The target is a lysozyme inhibitor LprI N-terminal domain-containing protein from Fluviispira.

Target sequence: MIKLIKMAIVITPILFVTNSFSQEMSMTERNQIEQDCNASNQRNMEILRAYGNRTVSAETLLQKCINSRIEISIFNSYNTIENTQELYSYTVSALENKLAELQNINTPESILEYKCLEKQKFAIEFATLANESFLKRALITANNLLRFNCDK

Starting minibinder: MTIEQLLEHVLNFFPEFDLKDLAEELEESPPSEWAEVLARFLKKNGVPDDETEHFVELAQKLADQD

A model of the two together, with the target as the first chain:
Amino acid sequence: MIKLIKMAIVITPILFVTNSFSQEMSMTERNQIEQDCNASNQRNMEILRAYGNRTVSAETLLQKCINSRIEISIFNSYNTIENTQELYSYTVSALENKLAELQNINTPESILEYKCLEKQKFAIEFATLANESFLKRALITANNLLRFNCDK
Amino acid sequence: MTIEQLLEHVLNFFPEFDLKDLAEELEESPPSEWAEVLARFLKKNGVPDDETEHFVELAQKLADQD
């Protein structure tokens, strides 16, 4: 009973977070994130250009802003210590399952993905020794990497 | 390290932040005060103290390499 409930709870919340990220970010939420990022990005690019910076791409910075606000939105859905512990348990289990799957595939792509995810698993372990804010960031990053391609 | 480099480093870690007030405070401060200016800015934007200290230390290391 306790094992079954724990496994189901861990799998279910992460599945919902994953599905919400791909299915469930409302058009209103997405539009608000894009509007906020467009506004701050315009000001930040004007400032950087005024100081002579030509290396930062407006398009890249905009996408980084959008991705960061999406990660913050996902993080805010886990806004208590209990949610952080549940997210931790799910995330470590999901990483371990994915790493085990990748070990059964023998391609250059699966080897790169394995190393990328293993590095993030170590980052999570390190973050448990640092503080809760680093831990939450590491967990959100890991879930994004599990959802999106982890090869970079 | 220049103001431009500091602003780019802030955006690498916090692309969602608005840099206007930071840029103005850095302009009005001597370089010896920039670590304190940066720490105040990060705290005002909700960065926890532990992360603020880590980021400021990283920025100072990058400045020392120049």
């Amino acid at each position: 009973m306790i094992k079954l409930i724990k496994m189901a709870i861990v799998i279910t919340p992460i599945l919902f977070v994953t599905n919400s990220f791909s299915q469930e970010m409302s058009m209103t939420e997405r539009n608000q994130i894009e509007q906020d990022c467009n506004a701050s990005n315009q000001r930040n690019m004007e400032i950087l250009r005024a100081y002579g910076n030509r290396t930062v791409s407006a398009e890249t910075l905009l996408q980084k802003c959008i991705n960061s606000r999406i990660e913050i939105s996902i993080f805010n859905s886990y806004n208590t210590i209990e949610n952080t512990q549940e997210l931790y348990s799910y995330t470590v289990s999901a990483l371990e399952n994915k790493l085990a799957e990748l070990q059964n595939i023998n391609t250059p792509e699966s080897i790169l993905e394995y190393k990328c995810l293993e590095k993030q698993k170590f980052a999570i372990e390190f973050a448990t020794l640092a503080n809760e804010s680093f831990l939450k960031r590491a967990l959100i990053t890991a879930n994004n990497l599990l959802r999106f391609n982890c090869d970079k | 390290m220049t103001i431009e480099q500091l602003l780019e480093h802030v955006l690498n870690f916090f692309p969602e932040f608005d840099l206007k007030d930071l840029a103005e405070e850095l302009e009005e401060s001597p370089p010896s005060e920039w670590a304190e200016v940066l720490a105040r800015f990060l705290k005002k934007n909700g960065v926890p103290d532990d992360e603020t200290e880590h980021f400021v230390e990283l920025a100072q290391k990058l400045a020392d390499q120049d």

All structures and effects described here are model predictions, and none has been checked by experiment.

## Step 1

Problem: Binder Glu4 hydrogen-bonds to target Asn53 and touches Tyr51, Asp18 forms a salt bridge with target Arg43, and Glu51 has no steady partner. What do Glu4→Lys, Asp18→Glu and Glu51→Val do?

Solution: Predicted affinity is lower, so the start remains the running best. Glu18 keeps the salt bridge, but the pose shifts and binder positions 4 and 8 both lose hydrogen bonds to target Asn53, a plausible cost.

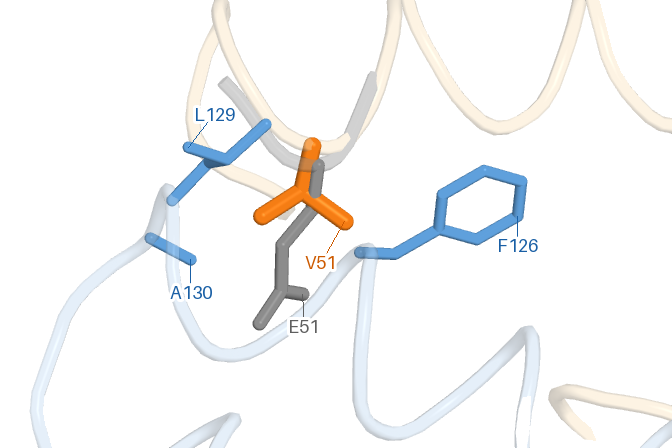
Glu51→Val near target Phe126, Leu129 and Ala130, with the old side chain gray, the new one orange and target residues blue. In every panel, a dashed line is a polar contact in that particular model; the text counts only contacts that most of the models share.

## Step 2

Problem: Binder Asp18 pairs with target Arg43, and Leu19 meets target Asn44 through packing and a backbone hydrogen bond. How do Asp18→Ser and Leu19→Lys fare?

Solution: The variant is predicted to bind far more weakly, with no reliable placement. Removing an acid and adding a positive charge near target Arg43 may both hurt.

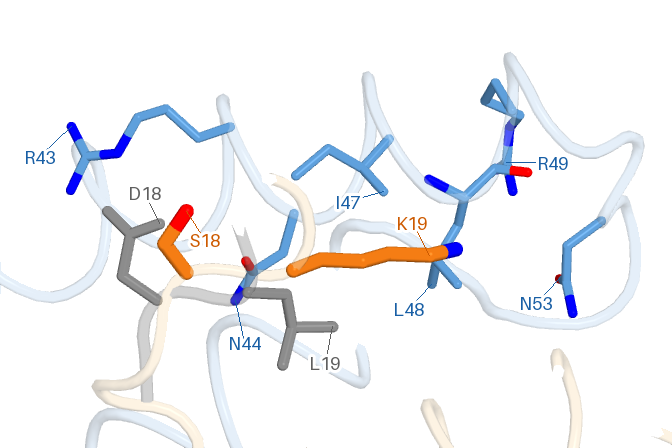
Asp18→Ser and Leu19→Lys overlaid near target Arg43 and Asn44.

## Step 3

Problem: Binder Glu8 hydrogen-bonds to target Asn53, loop residue Pro15 rests against target Lys64, Cys65 and Ser68, and Glu51 is unengaged. What follows from Glu8→Lys, Pro15→Lys and Glu51→Lys?

Solution: The predicted effect is strongly negative, and the complex becomes uncertain. Three added lysines probably suit this lysine- and arginine-bearing surface poorly.

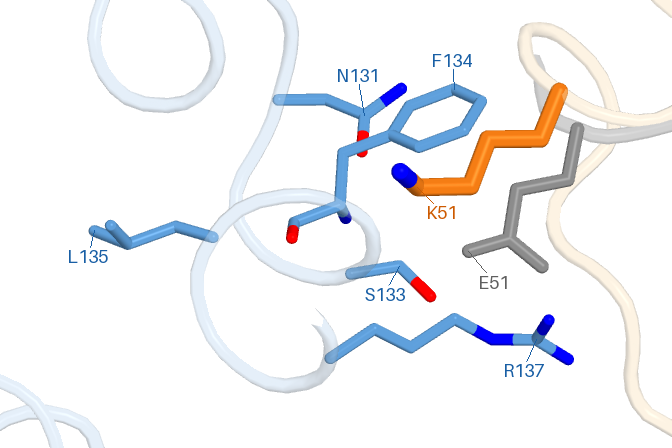
Glu51→Lys overlaid near target Asn131, Ser133 and Arg137.

## Step 4

Problem: Binder Glu4 and Leu7 touch target Tyr51, Glu4 also bonds to target Asn53, and Phe17's backbone bonds to target Asn44. What about Glu4→Asp, Leu7→Phe and Phe17→Asn?

Solution: The combination underperforms badly in silico, leaving no trustworthy contacts. Aspartate may fall short of target Asn53, or Phe17 may support the binder's loop; these effects cannot be separated.

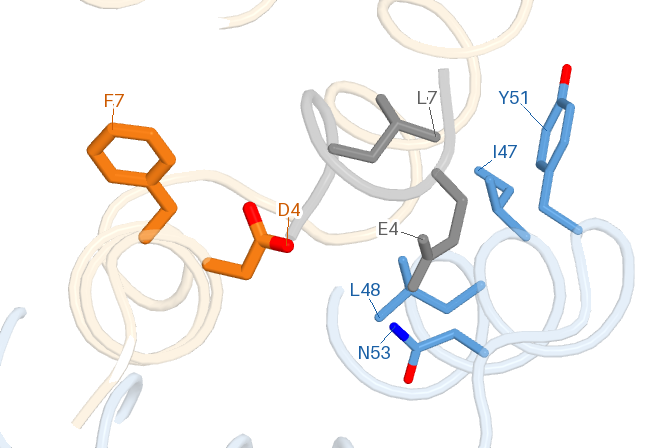
Glu4→Asp and Leu7→Phe overlaid near target Tyr51 and Asn53.

## Step 5

Problem: On the binder's first helix, Ile3 touches target Tyr51, while Leu11 nestles among target Asn44, Leu48 and Leu61. What comes of Ile3→Leu and Leu11→Tyr?

Solution: Predicted affinity is much lower, and the binding geometry is unclear. Tyrosine may be too bulky and polar for this leucine-lined site.

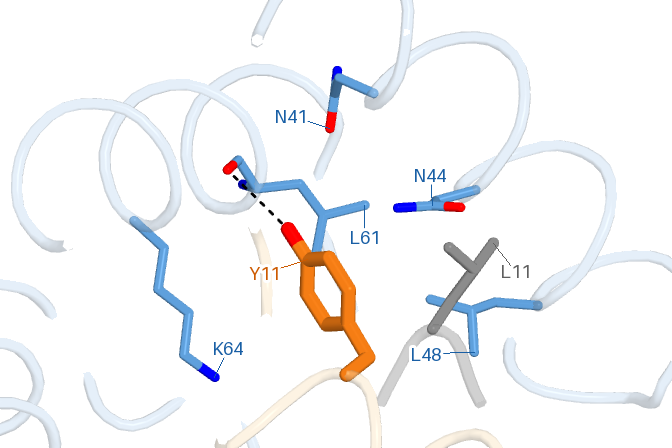
Leu11→Tyr near target Asn44, Leu48 and Leu61.

## Step 6

Problem: Binder Leu7 contacts target Tyr51, and Leu11 contacts target Asn44, Leu48 and Leu61. How do Leu7→Val and Leu11→Asn perform?

Solution: The pair is computed to be highly unfavorable, with no dependable pose. Shortening one leucine and making the other polar probably erodes hydrophobic packing.

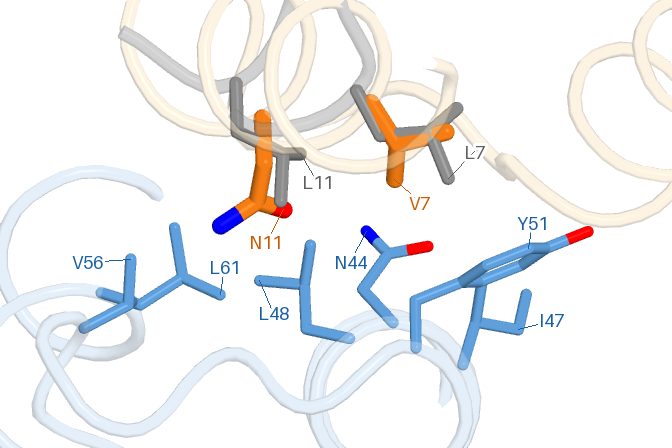
Leu7→Val and Leu11→Asn overlaid near target Leu48, Tyr51 and Leu61.

## Step 7

Problem: Binder Leu7 and second-helix Glu27 both touch target Tyr51, Glu27 with a hydrogen bond. What do Leu7→Ala and Glu27→Trp bring?

Solution: This design is predicted to bind much more weakly and cannot be placed with confidence. Alanine offers the target's ring little surface, and tryptophan lacks glutamate's hydrogen-bond acceptors.

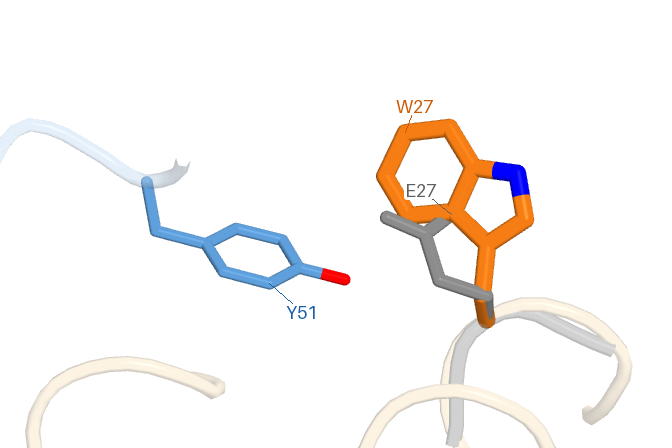
Glu27→Trp overlaid near target Tyr51.

## Step 8

Problem: Binder Glu4 bonds to target Asn53, Leu19 lies against target Asn44, and Glu51 has no regular contact. What is the effect of Glu4→Tyr, Leu19→His and Glu51→Asp?

Solution: The predicted effect is sharply negative, and no convincing complex emerges. Rings at binder positions 4 and 19 may disturb the neighboring hydrogen bonds.

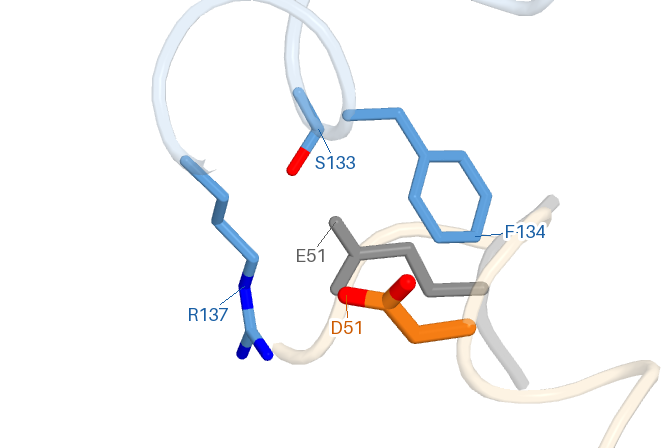
Glu51→Asp overlaid near target Ser133, Phe134 and Arg137.

## Step 9

Problem: Binder Phe17 reaches target Asn44 through its backbone, while Glu51 has no lasting partner. What happens with Phe17→Lys and Glu51→Ser?

Solution: Predicted affinity is far lower, and the pose is unresolved. Side-chain contacts with the target do not explain this; perhaps Phe17's ring holds the binder's loop in shape.

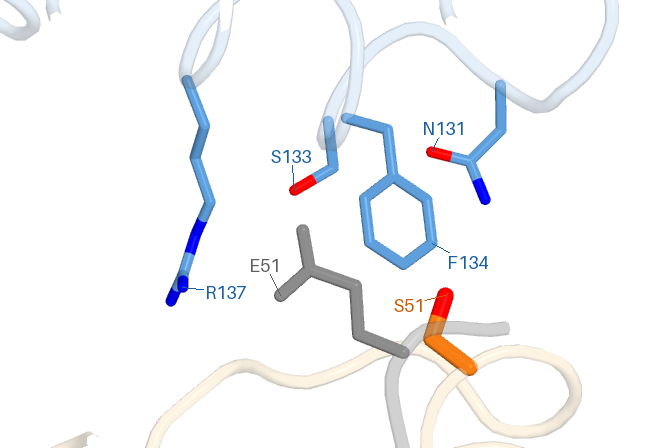
Glu51→Ser overlaid near target Asn131, Ser133 and Phe134.

## Step 10

Problem: Binder Ile3 and Glu4 touch target Tyr51, and Glu4 bonds to target Asn53. How do Ile3→Leu and Glu4→Gln compare?

Solution: They underperform in silico. Both retain their packing, but Gln4 loses the hydrogen bond, perhaps because an amide is a weaker acceptor than a carboxylate. The milder loss also suggests that Tyr11 was the larger liability in step 5.

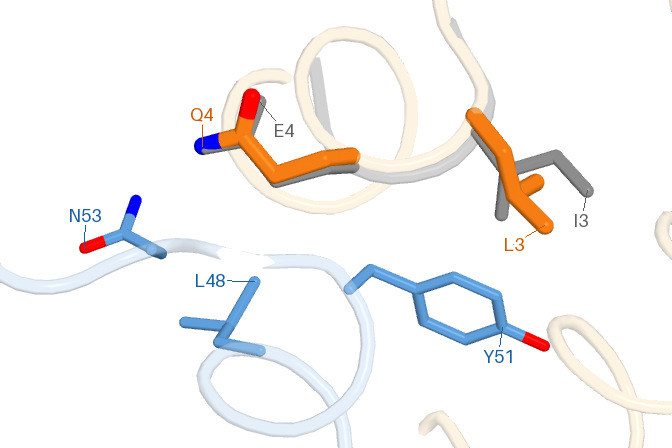
Ile3→Leu and Glu4→Gln near target Tyr51 and Asn53.

## Step 11

Problem: Binder Ile3 meets target Tyr51, and Leu11 spans target Asn44, Leu48 and Leu61. What results from Ile3→Thr and Leu11→Ala?

Solution: The variant is predicted to bind more weakly. Thr3 still touches target Tyr51, but Ala11 reaches only Leu61. New contacts from binder Asn12 and Leu19 apparently cannot make up for the underfilled site.

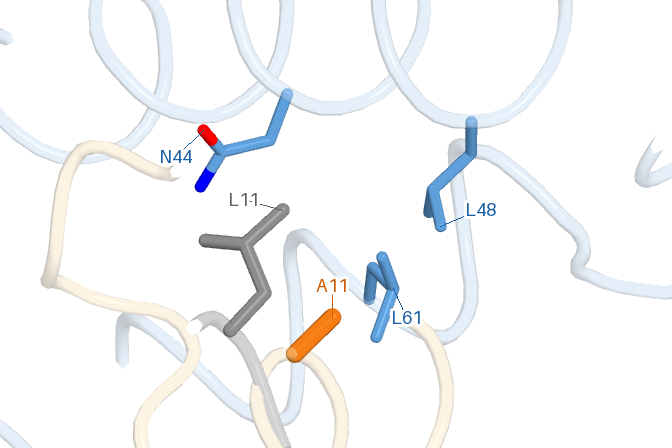
Leu11→Ala near target Asn44, Leu48 and Leu61.

## Step 12

Problem: Binder Pro15 sits against target Lys64, Cys65 and Ser68, Asp18 pairs with target Arg43, and Glu51 is unpartnered. What do Pro15→Val, Asp18→Lys and Glu51→Asp do?

Solution: The set is computed to be very unfavorable, with no credible docking arrangement. Lys18 probably repels target Arg43, and losing proline may loosen the loop.

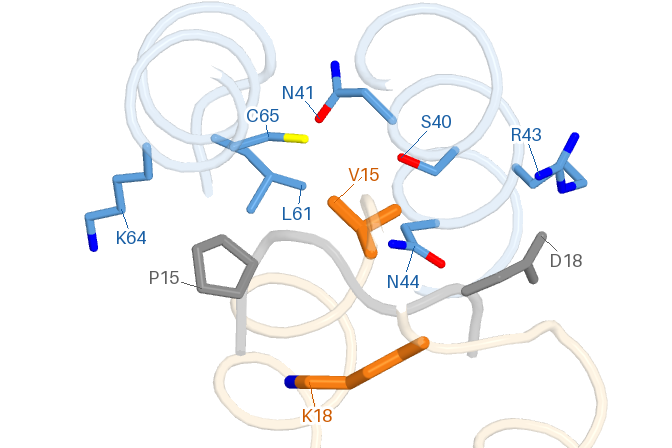
Pro15→Val and Asp18→Lys overlaid near target Arg43, Lys64 and Cys65.

## Step 13

Problem: Binder Leu7 touches target Tyr51, while second-helix Leu22 has no steady target contact. How do Leu7→Phe and Leu22→Phe fare?

Solution: The variant is predicted to bind far more tightly and becomes the running best. Phe7 covers target Ile47, Leu48 and Tyr51, a hydrophobic patch suited to a broad ring. The pose shifts: binder Phe13 gains target Thr141, Phe14 gains target Arg137, and Glu16 forms a salt bridge with that arginine.

Phe22 has no steady target contact either but may alter the binder's core. Since Phe7 also appeared in step 4 with different partners, it cannot take sole credit.

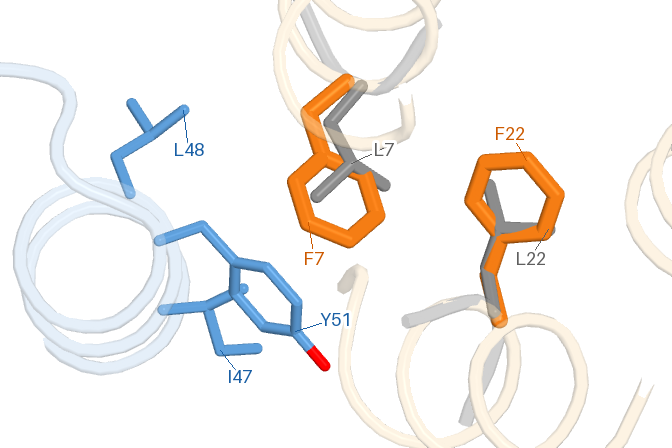
Leu7→Phe and Leu22→Phe, with target Ile47, Leu48 and Tyr51.

## Step 14

Problem: In the running best, binder Phe17's backbone bonds to target Asn44, and fourth-helix His54 touches target Ala130 and Phe134. What about Phe17→His and His54→Met?

Solution: Predicted affinity is much lower, and placement becomes unreliable. Every Phe17 replacement so far accompanies a large loss, hinting at a structural role, though none is tested alone.

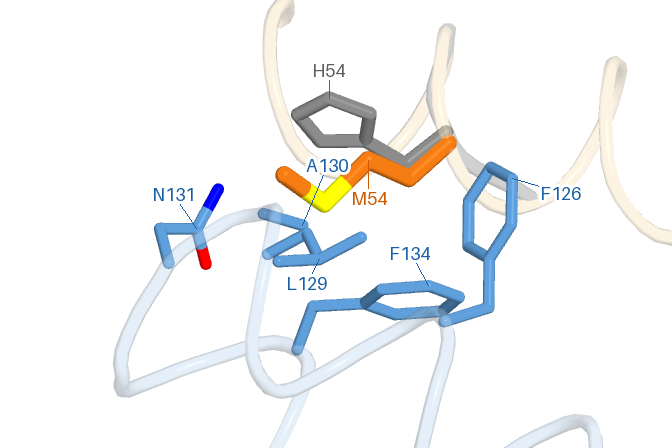
His54→Met overlaid near target Ala130 and Phe134.

## Step 15

Problem: Binder Phe13 contacts target Phe134, Ala138 and Thr141, with a backbone bond to Arg137. Pro15 meets target Lys64, Cys65 and Ser68, and Glu57 grazes target Phe126. What follows from Phe13→Tyr, Pro15→Tyr and Glu57→Leu?

Solution: The design underperforms severely in silico, without a well-defined complex. Tyr13's hydroxyl may fit its largely nonpolar site poorly, and Tyr15 may distort the loop.

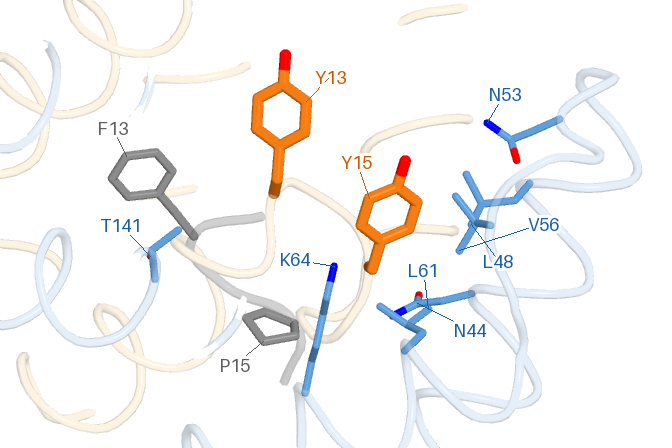
Phe13→Tyr and Pro15→Tyr overlaid near target Lys64 and Thr141.

## Step 16

Problem: Binder Phe14 lies against target Arg137, Glu51 now hydrogen-bonds to target Ser133, and Gln65 brushes target Lys119 and Phe122. What comes of Phe14→Tyr, Glu51→Asp and Gln65→Met?

Solution: The predicted effect is positive, and all three substitutions join the running best. Tyr14 stays against target Arg137. Asp51 bonds to both target Asn131 and Ser133 and touches Phe134, while Met65 makes fuller contact with target Lys119 and Phe122.

The shorter acid and the nonpolar methionine may each fit more snugly. Asp51 also featured in the losses of steps 8 and 12, so its value may depend on context.

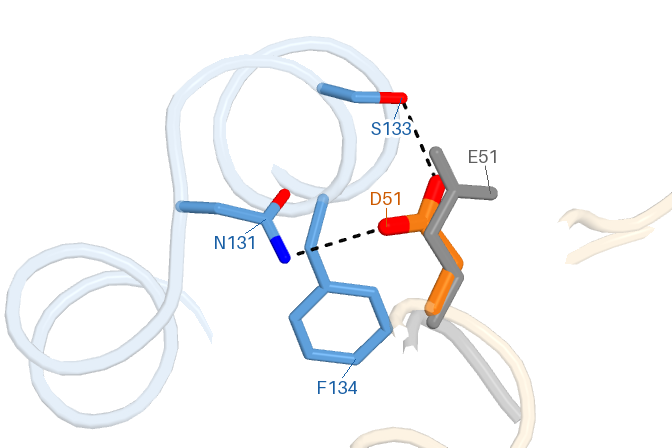
Glu51→Asp near target Asn131, Ser133 and Phe134.

## Step 17

Problem: Binder Asp18 and Asp66 form salt bridges with target Arg43 and Lys119, respectively, and Leu62 touches that lysine. How do Asp18→Thr, Leu62→Gln and Asp66→Tyr perform?

Solution: They are computed to be strongly unfavorable, leaving the pose in doubt. Removing the acids from both salt bridges is a likely cause.

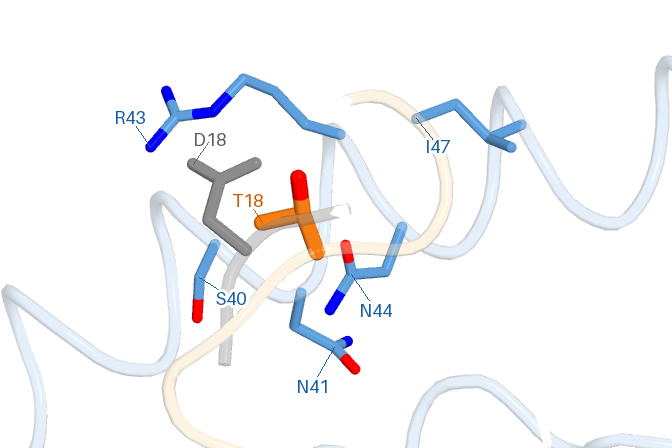
Asp18→Thr overlaid near target Arg43 and Asn44.

## Step 18

Problem: Binder Lys20 touches target Arg43, and His54 touches target Ala130 and Phe134. What do Lys20→Ala and His54→Ser bring?

Solution: Predicted affinity is essentially unchanged, so the running best stands. Ala20 only skims target Ile47, and Ser54 keeps target Phe134 alone, suggesting that the lost contacts contribute little.

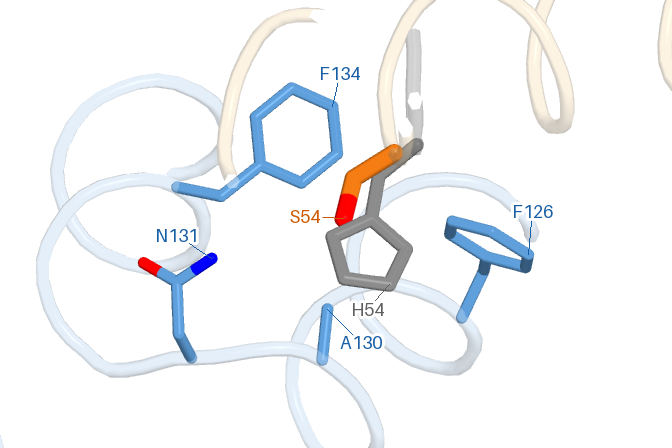
His54→Ser near target Ala130 and Phe134.

## Step 19

Problem: Binder Glu8 bonds to target Asn53 and touches Lys152, Asn12 grazes target Thr141, and Ala23 meets target Ile47. What happens with Glu8→Ala, Asn12→His and Ala23→Val?

Solution: The variant is predicted to bind more weakly. Val23 adds target Tyr51, but Ala8 loses the hydrogen bond and His12 finds no steady partner. Binder Phe13 and Pro15 also shed contacts, and together these losses probably outweigh the gain.

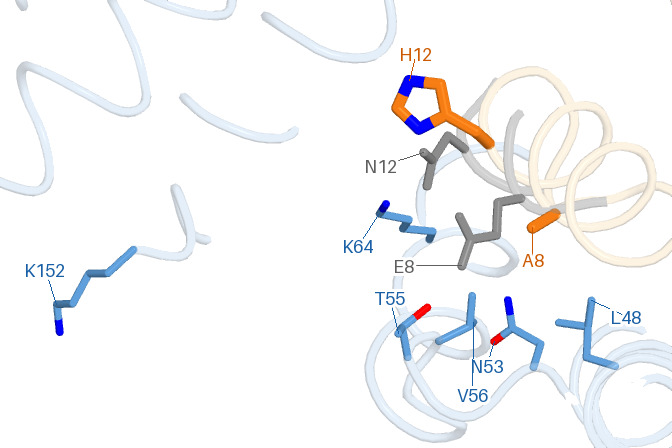
Glu8→Ala and Asn12→His near target Asn53, Lys64 and Lys152.

## What the predictions favor

The overall best is the step 16 design, carrying Leu7→Phe, Phe14→Tyr, Leu22→Phe, Glu51→Asp and Gln65→Met. It is predicted to bind far more tightly than the start.

Final sequence: MTIEQLFEHVLNFYPEFDLKDFAEELEESPPSEWAEVLARFLKKNGVPDDDTEHFVELAQKLADMD

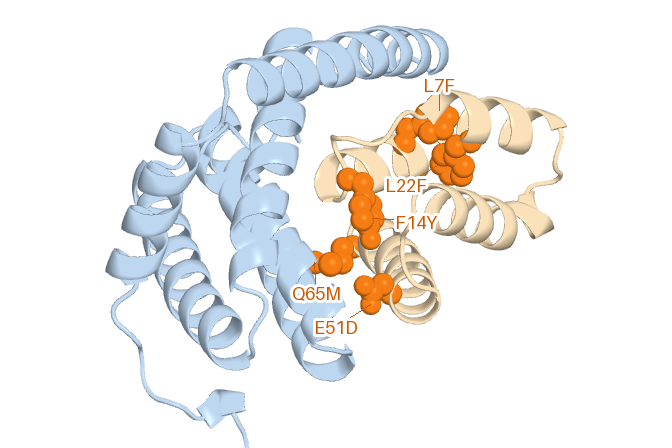
The final complex, with the target pale blue, the binder pale orange and substituted side chains as orange spheres.

Because substitutions come in groups, individual preferences are inferences. The predictions favor hydrophobic binder side chains on two target surfaces. Phe7 and Leu11 cover the patch formed by target Ile47, Leu48, Tyr51 and Leu61. Phe13, Phe55, Leu58 and Met65 cover the one around target Phe122, Phe126 and Phe134.

Acids suit the polar surroundings: binder Glu4 and Glu8 for target Asn53, Glu27 for Tyr51, Asp18 for Arg43, Glu16 for Arg137, Asp51 for Asn131 and Ser133, and Asp66 for Lys119. Binder Pro15 and Phe17 appear worth keeping, as the loop region bonds through its backbone to target Asn44, while positions 20 and 54 tolerate smaller residues.

The predictions argue against shrinking binder positions 7 and 11, placing polar or bulky residues at 11, removing the acids at 4, 8 and 18, and adding lysines near the target's positive charges.